How does a small protein grip a surface that is part charged and part greasy? This site on an NlpC/P60 domain-containing protein from Moraxellaceae posed that problem, with flexible, positively charged arginine and lysine side chains lying close to nonpolar proline, valine and leucine. Charged groups give up water reluctantly, while nonpolar ones readily shelter from it.

The target sequence: MWDAIKYDADKYCCEHFLIDAYKHYTGIDISNKLLTSGFFSASNLRQFVPVIEPSQHTIVLFRDKGKAHVGLWIDGRVLHLEPQGVVWQPLDYIKRDFDRVVFYELSE

The starting design, an 88-residue helical minibinder: METLKELFEIVKRELRKALKAVASKDLPEEVKEKKFKEIIVLAIWTEEELFDIVDAYEDGDISDEEAREKVREAMKEYRNELEKVINQ

All structures and binding effects described here were computed, and would need experiments to confirm them.

The binder initially met the target with its second helix. Its Val41, Ile44 and Trp45 gathered around the target's Pro50, while acidic residues from Glu47 to Glu58 faced the target's Arg46, Arg63, Lys65 and Arg100. A script chose the mutations, and each variant was built on and compared with the baseline, meaning the best design up to that point.

The first variant combined E48W and D55E. The binder's Glu48 had touched the target's Leu45 and formed salt bridges with Arg63 and Arg100, and Asp55 had also paired with Arg63. The variant was predicted to bind more weakly, and could not be placed reliably on the target. Trading a negative charge for a bulky ring beside the arginines was a plausible cause, although the longer acid at 55 may have contributed.

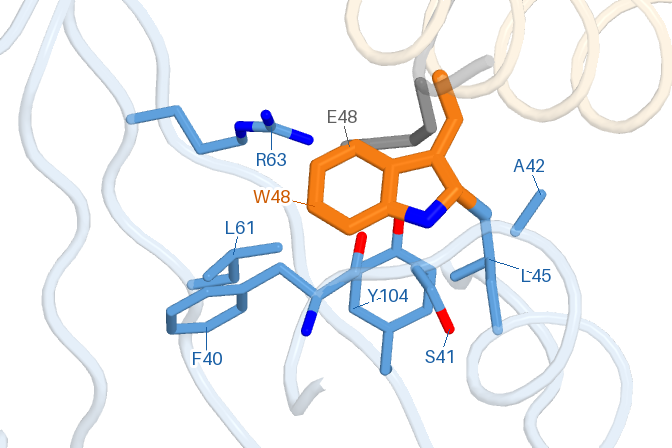
E48W, with the old side chain in gray, the new one in orange, and target residues including Leu45, Arg63 and Tyr104 in blue. Only one of the repeated predictions is pictured each time, with dashes for its possible hydrogen bonds; the text counts only contacts that most of the models share.

F51L and E58I altered a binder ring that lay against the target's Arg63, Asp64, Lys65 and Arg100, and an acid paired with Lys65. Together they were predicted to be tolerated, without an advantage, so the baseline stayed. Leu51 still reached Arg63 and Arg100, and Ile58 rested against Lys65. The binder's Leu4, Glu48 and Asp52 gained packing against Lys65, Arg100 and Ser41, respectively, perhaps offsetting the lost salt bridge.

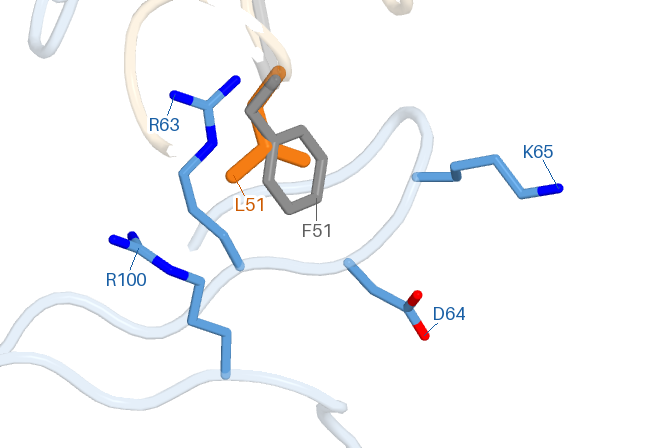
F51L beside the target's Arg63, Asp64, Lys65 and Arg100.

E47S and E48A replaced neighboring binder acids: Glu47, which lay along the target's Arg100 and paired with its charge, and Glu48, which bridged Arg63 and Arg100. Predicted affinity decreased, and no dependable binding arrangement emerged. Small, neutral side chains probably left those arginines short of partners.

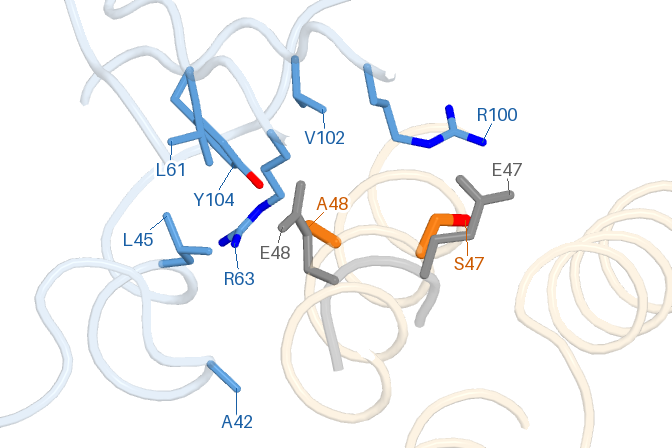
E47S and E48A with target residues including Leu45, Arg63 and Arg100.

E47H came alone, changing only the glutamate that ran alongside the target's Arg100. It was predicted to be damaging, and the binder's position became uncertain. Histidine is mostly uncharged at neutral pH, so the simplest reading was that the salt bridge from position 47 mattered even with Glu48 still present.

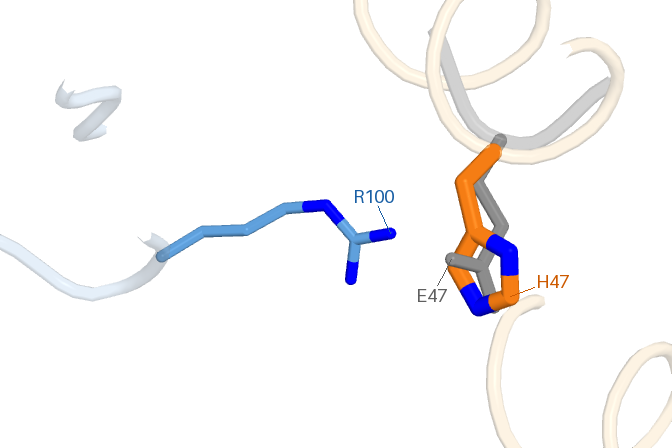
E47H next to the target's Arg100.

In the next variant, E47K reversed the charge facing the target's Arg100, and E58D shortened the acid paired with its Lys65. Weaker binding was predicted. The modelled complex was too uncertain to supply contacts, but repulsion between the new lysine and Arg100 offered a likely explanation.

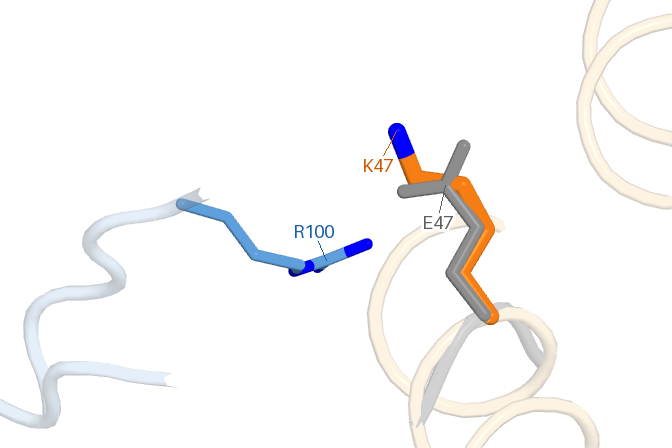
E47K and the target's Arg100.

E48R put a positive charge where glutamate had engaged the target's Arg63 and Arg100, while F51A removed the ring lying against those same arginines. Predicted affinity fell, with no well-defined docking position. Charge repulsion, lost packing or both could have been responsible.

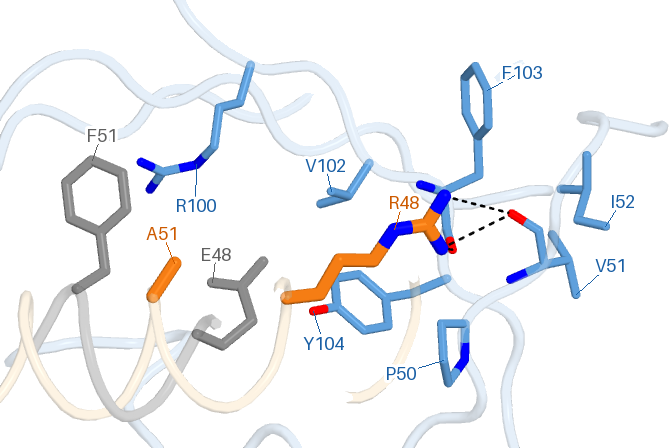
E48R and F51A, shown with target residues including Pro50, Arg100 and Tyr104.

E47D shortened the binder's link to the target's Arg100, and D55Q neutralized an aspartate paired with Arg63. This combination was predicted to bind more weakly and gave no trustworthy view of the interface. Aspartate may have lacked the reach needed at 47, but the charge lost at 55 prevented a firm conclusion.

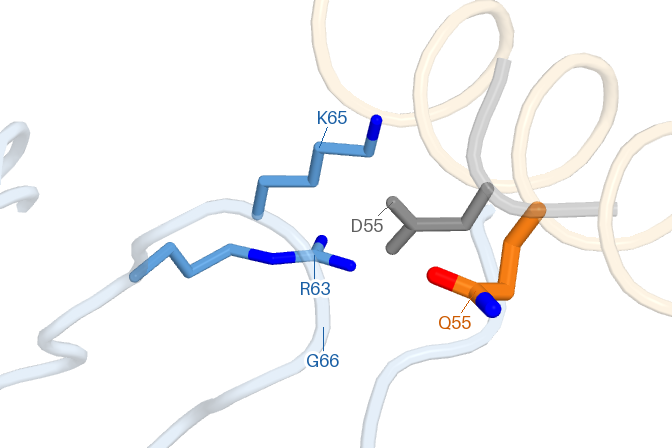
D55Q near the target's Arg63, Lys65 and Gly66.

E47T and E48I placed branched side chains where the binder's glutamates had met the target's Arg100 and, in Glu48's case, Arg63 and Leu45. The pair was predicted to be damaging, leaving the binding geometry unresolved and the starting design still the baseline. Both charges were gone, and side chains that branch close to the backbone may also have suited the helix less well.

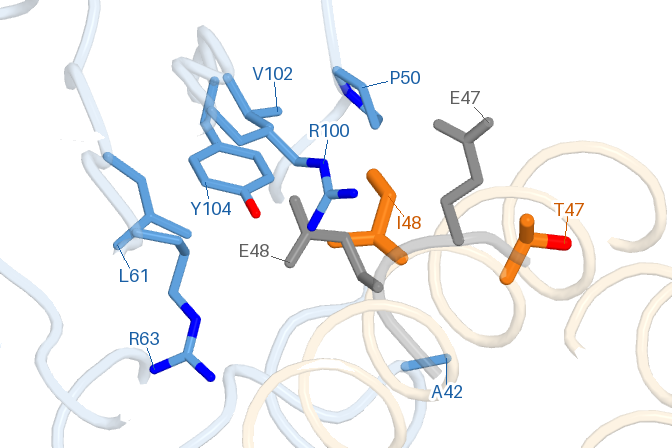
E47T and E48I with the target's Arg63, Arg100, Tyr104 and nearby residues.

K37R exchanged one positive side chain for another at a second-helix position with no consistent target contact. The variant was predicted to bind more tightly and became the baseline. Arg37 made no lasting contact either, and the binder's Phe51 lost touch with the target's Lys65, so the contacts did not explain the gain.

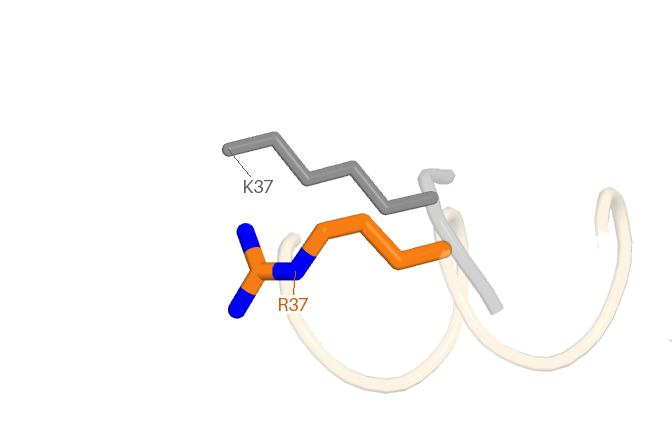
K37R, with no target residue near enough to be drawn.

F8Y, F51L and E58R arrived together. Phe8, on the binder's first helix, had only grazed the target's Arg100; Phe51 had lain against Arg63, Asp64 and Arg100; and Glu58 had paired with Lys65. Predicted affinity decreased, and the binder found no convincing placement. Since F51L had been tolerated alongside a neutral residue at 58, suspicion fell on the positive charge introduced near Lys65, or on the added hydroxyl at position 8.

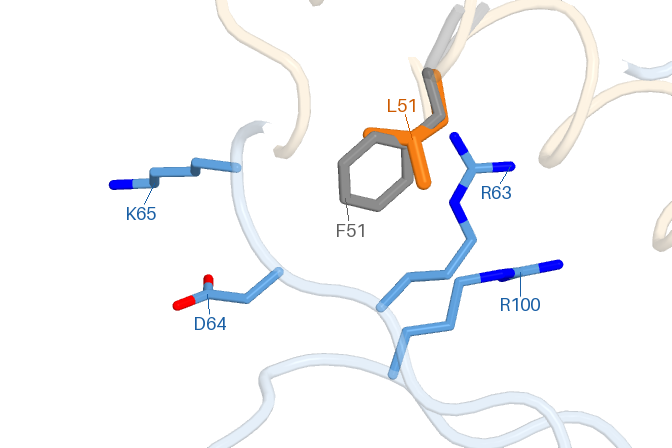
F51L among the target's Arg63, Asp64, Lys65 and Arg100.

I40Y introduced an aromatic ring on the second helix, where isoleucine had made no regular contact with the target. The mutation was predicted to be advantageous and was carried forward. Tyr40 lay across the target's Pro50, Val51 and Ile52, and the binder's Ile44 gained contact with Val102. The longer side chain apparently reached nonpolar surface that isoleucine could not, and aromatic rings often sit well against proline.

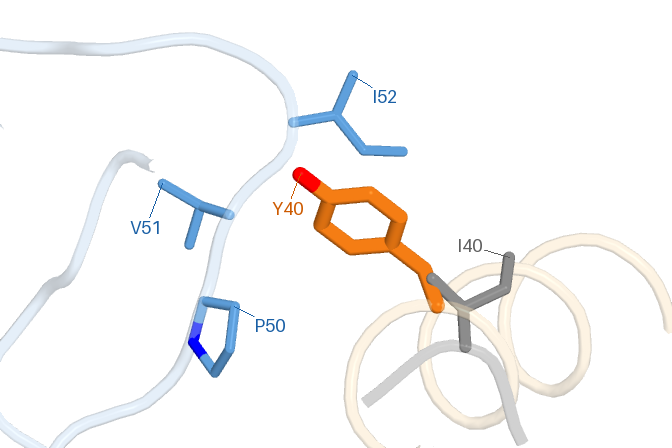
I40Y beside the target's Pro50, Val51 and Ile52.

W45Q replaced a tryptophan that rested against the target's Arg46 and Pro50 and, in this baseline, hydrogen-bonded to the backbone of its Phe48. The variant was predicted to bind more weakly. Gln45 kept only the contact with Arg46. Glutamine can donate hydrogen bonds too, but it seemingly could not stand in for a rigid ring that covered the proline while holding its own donor in place.

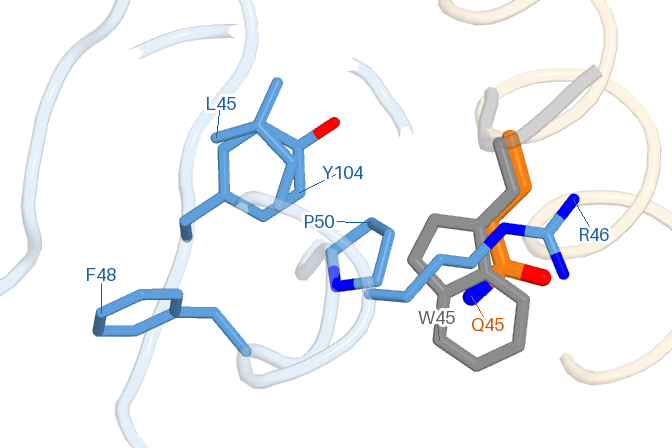
W45Q with target residues including Arg46, Phe48 and Pro50.

F8E, E48Q and F51Q changed binder residues that all touched the target's Arg100. Phe51 also met Arg63 and Asp64, while Glu48, besides bridging the arginines, now contacted Ala42 and Leu45 and hydrogen-bonded to Tyr104. Predicted affinity dropped sharply, and no reliable complex was obtained. Losing the charge at 48 along with the surrounding aromatic packing was probably too much, although the effects could not be separated.

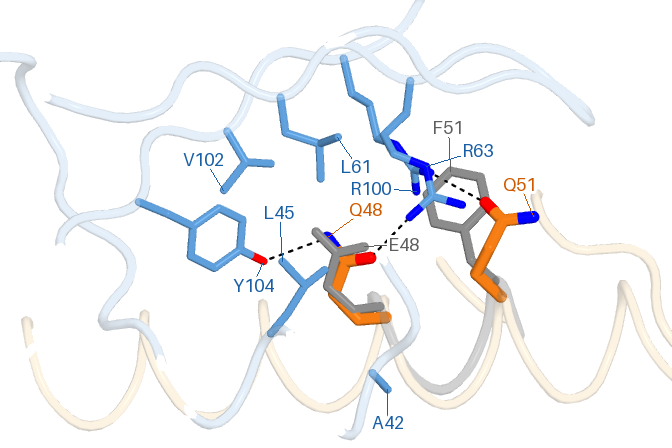
E48Q and F51Q near target residues including Arg63, Arg100 and Tyr104.

Another variant combined F8L, R16K and E48D. The binder's Phe8 had leaned on the target's Arg100, Arg16 had no stable contact, and Glu48 had engaged Ala42, Leu45, Arg63, Arg100 and Tyr104. Predicted affinity increased, and all three mutations entered the baseline.

Neither Leu8 nor Lys16 held a target contact. Asp48 kept glutamate's partners except Arg63, which also lost its salt bridge to the binder's Asp52. Meanwhile, Asp52 gained packing against the target's Ala42, and Ile44 against Tyr104. A shorter acid may have let the helix settle closer, but no single mutation could be credited.

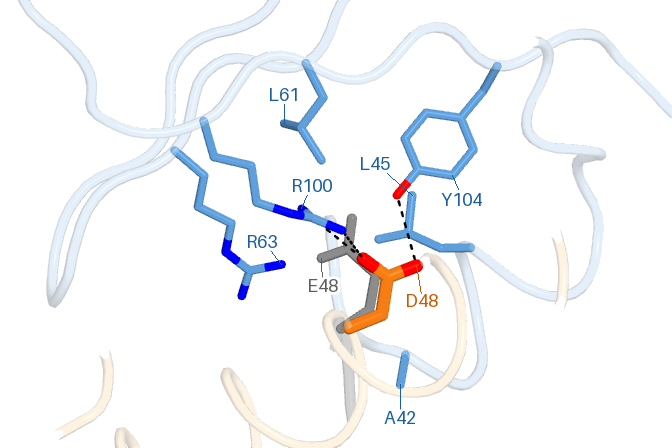
E48D amid the target's Ala42, Leu45, Leu61, Arg63, Arg100 and Tyr104.

R68N removed a positive charge from the binder's third helix, at a position without a persistent target contact. Predicted affinity was essentially unchanged, and the mutation was not kept. Asn68 likewise stayed clear of the target, which probably explained the indifference.

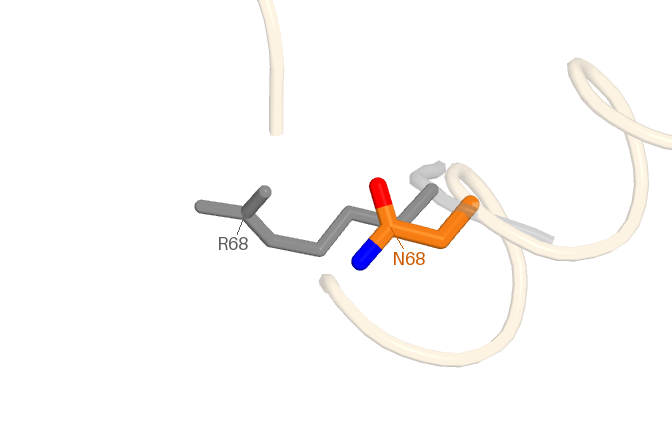
R68N, with no target residue within drawing distance.

D48S, D52I and E58N each neutralized a binder acid. Asp48 had engaged the target's Ala42, Leu45, Arg100 and Tyr104; Asp52 had touched Ser41 and hydrogen-bonded to the backbone of Ala42; and Glu58 had paired with Lys65. The variant was predicted to bind far more weakly, with no credible docking arrangement. Stripping charge and hydrogen bonding from so much of the helix likely spoiled its match to this basic surface.

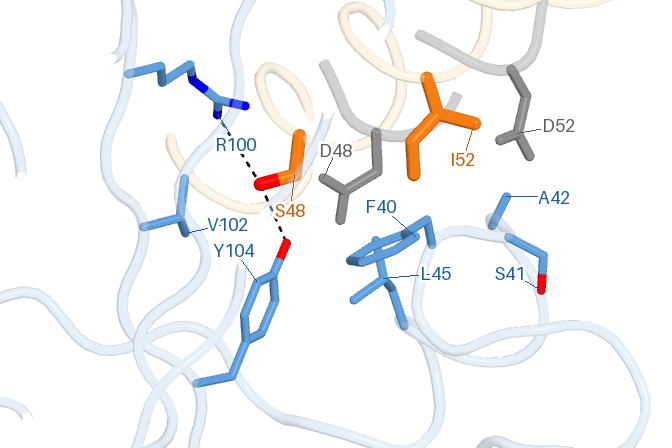
D48S and D52I with target residues including Ser41, Ala42, Arg100 and Tyr104.

S24A, on the first helix, and I39N, on the second, changed residues that had no sustained contact with the target. The pair was predicted to be advantageous and joined the baseline. Neither new residue engaged the target, so the contacts offered no explanation. Alanine favors helices more than serine does, but an effect through the binder's own fold remained a guess.

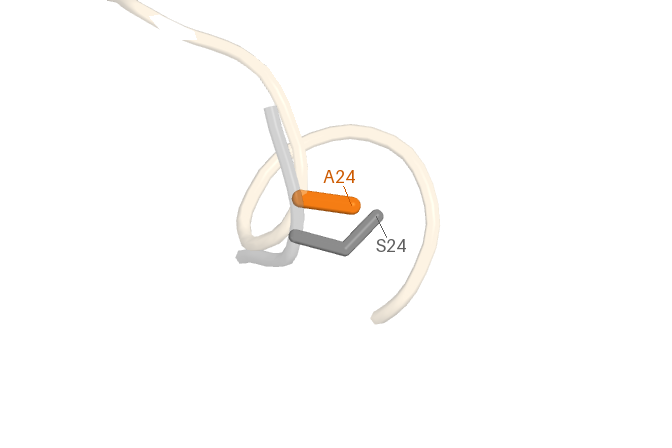
S24A, with no target residue close enough to appear.

K35Q and E38Q, on the second helix, and E77Q, on the third, replaced charged residues that lacked regular target partners. They were predicted to be tolerated but brought no clear gain, leaving the baseline as it was. The glutamines formed no lasting contacts either, suggesting that these charges, taken together, mattered little to recognition.

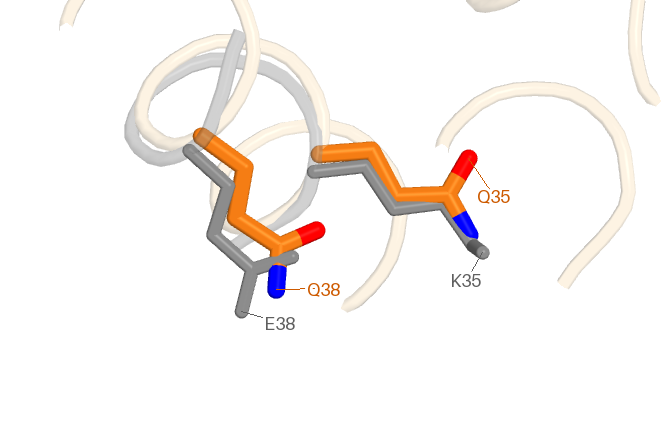
K35Q and E38Q, with no target residue near enough to show.

The best design overall therefore carried F8L, R16K, S24A, K37R, I39N, I40Y and E48D. It was predicted to bind much more tightly than the starting design, and its interface was modelled with confidence.

Its sequence: METLKELLEIVKRELKKALKAVAAKDLPEEVKEKKFRENYVLAIWTEDELFDIVDAYEDGDISDEEAREKVREAMKEYRNELEKVINQ

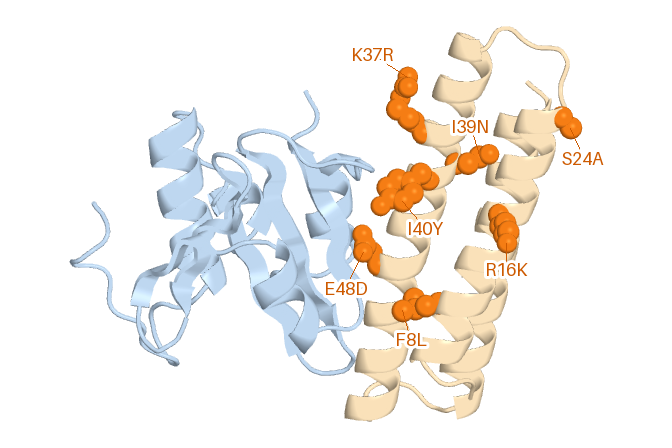
The final complex, with the target in pale blue, the binder in pale orange, and side chains that differ from the start as orange spheres.

For this target, the predictions favored a helix with a nonpolar stretch followed by a largely acidic one. In the first, the binder's Tyr40, Val41, Ile44 and Trp45 surrounded the target's Pro50, with Ile44 extending to Val102 and Tyr104. Single mutations supported large aromatic side chains at both 40 and 45.

In the second, the predictions favored acids at binder positions 47 and 48, facing the target's Arg100. Glutamate was preferred at 47, and aspartate served at 48 in the best design. Every variant lacking either charge was predicted to bind more weakly, although 48 was never changed alone. With less direct support, Asp52 supplied a hydrogen bond to the target's backbone, and position 51 suited a sizable hydrophobic residue, phenylalanine or possibly leucine, against the arginines. Glu58 paired with the target's Lys65, though that salt bridge appeared dispensable in one variant.

The changes to avoid, according to these predictions, were giving up aromatic cover over the target's Pro50, neutralizing the acids beside its Arg100, and placing positive charges at binder positions 47, 48 or 58, opposite a surface that was already positive.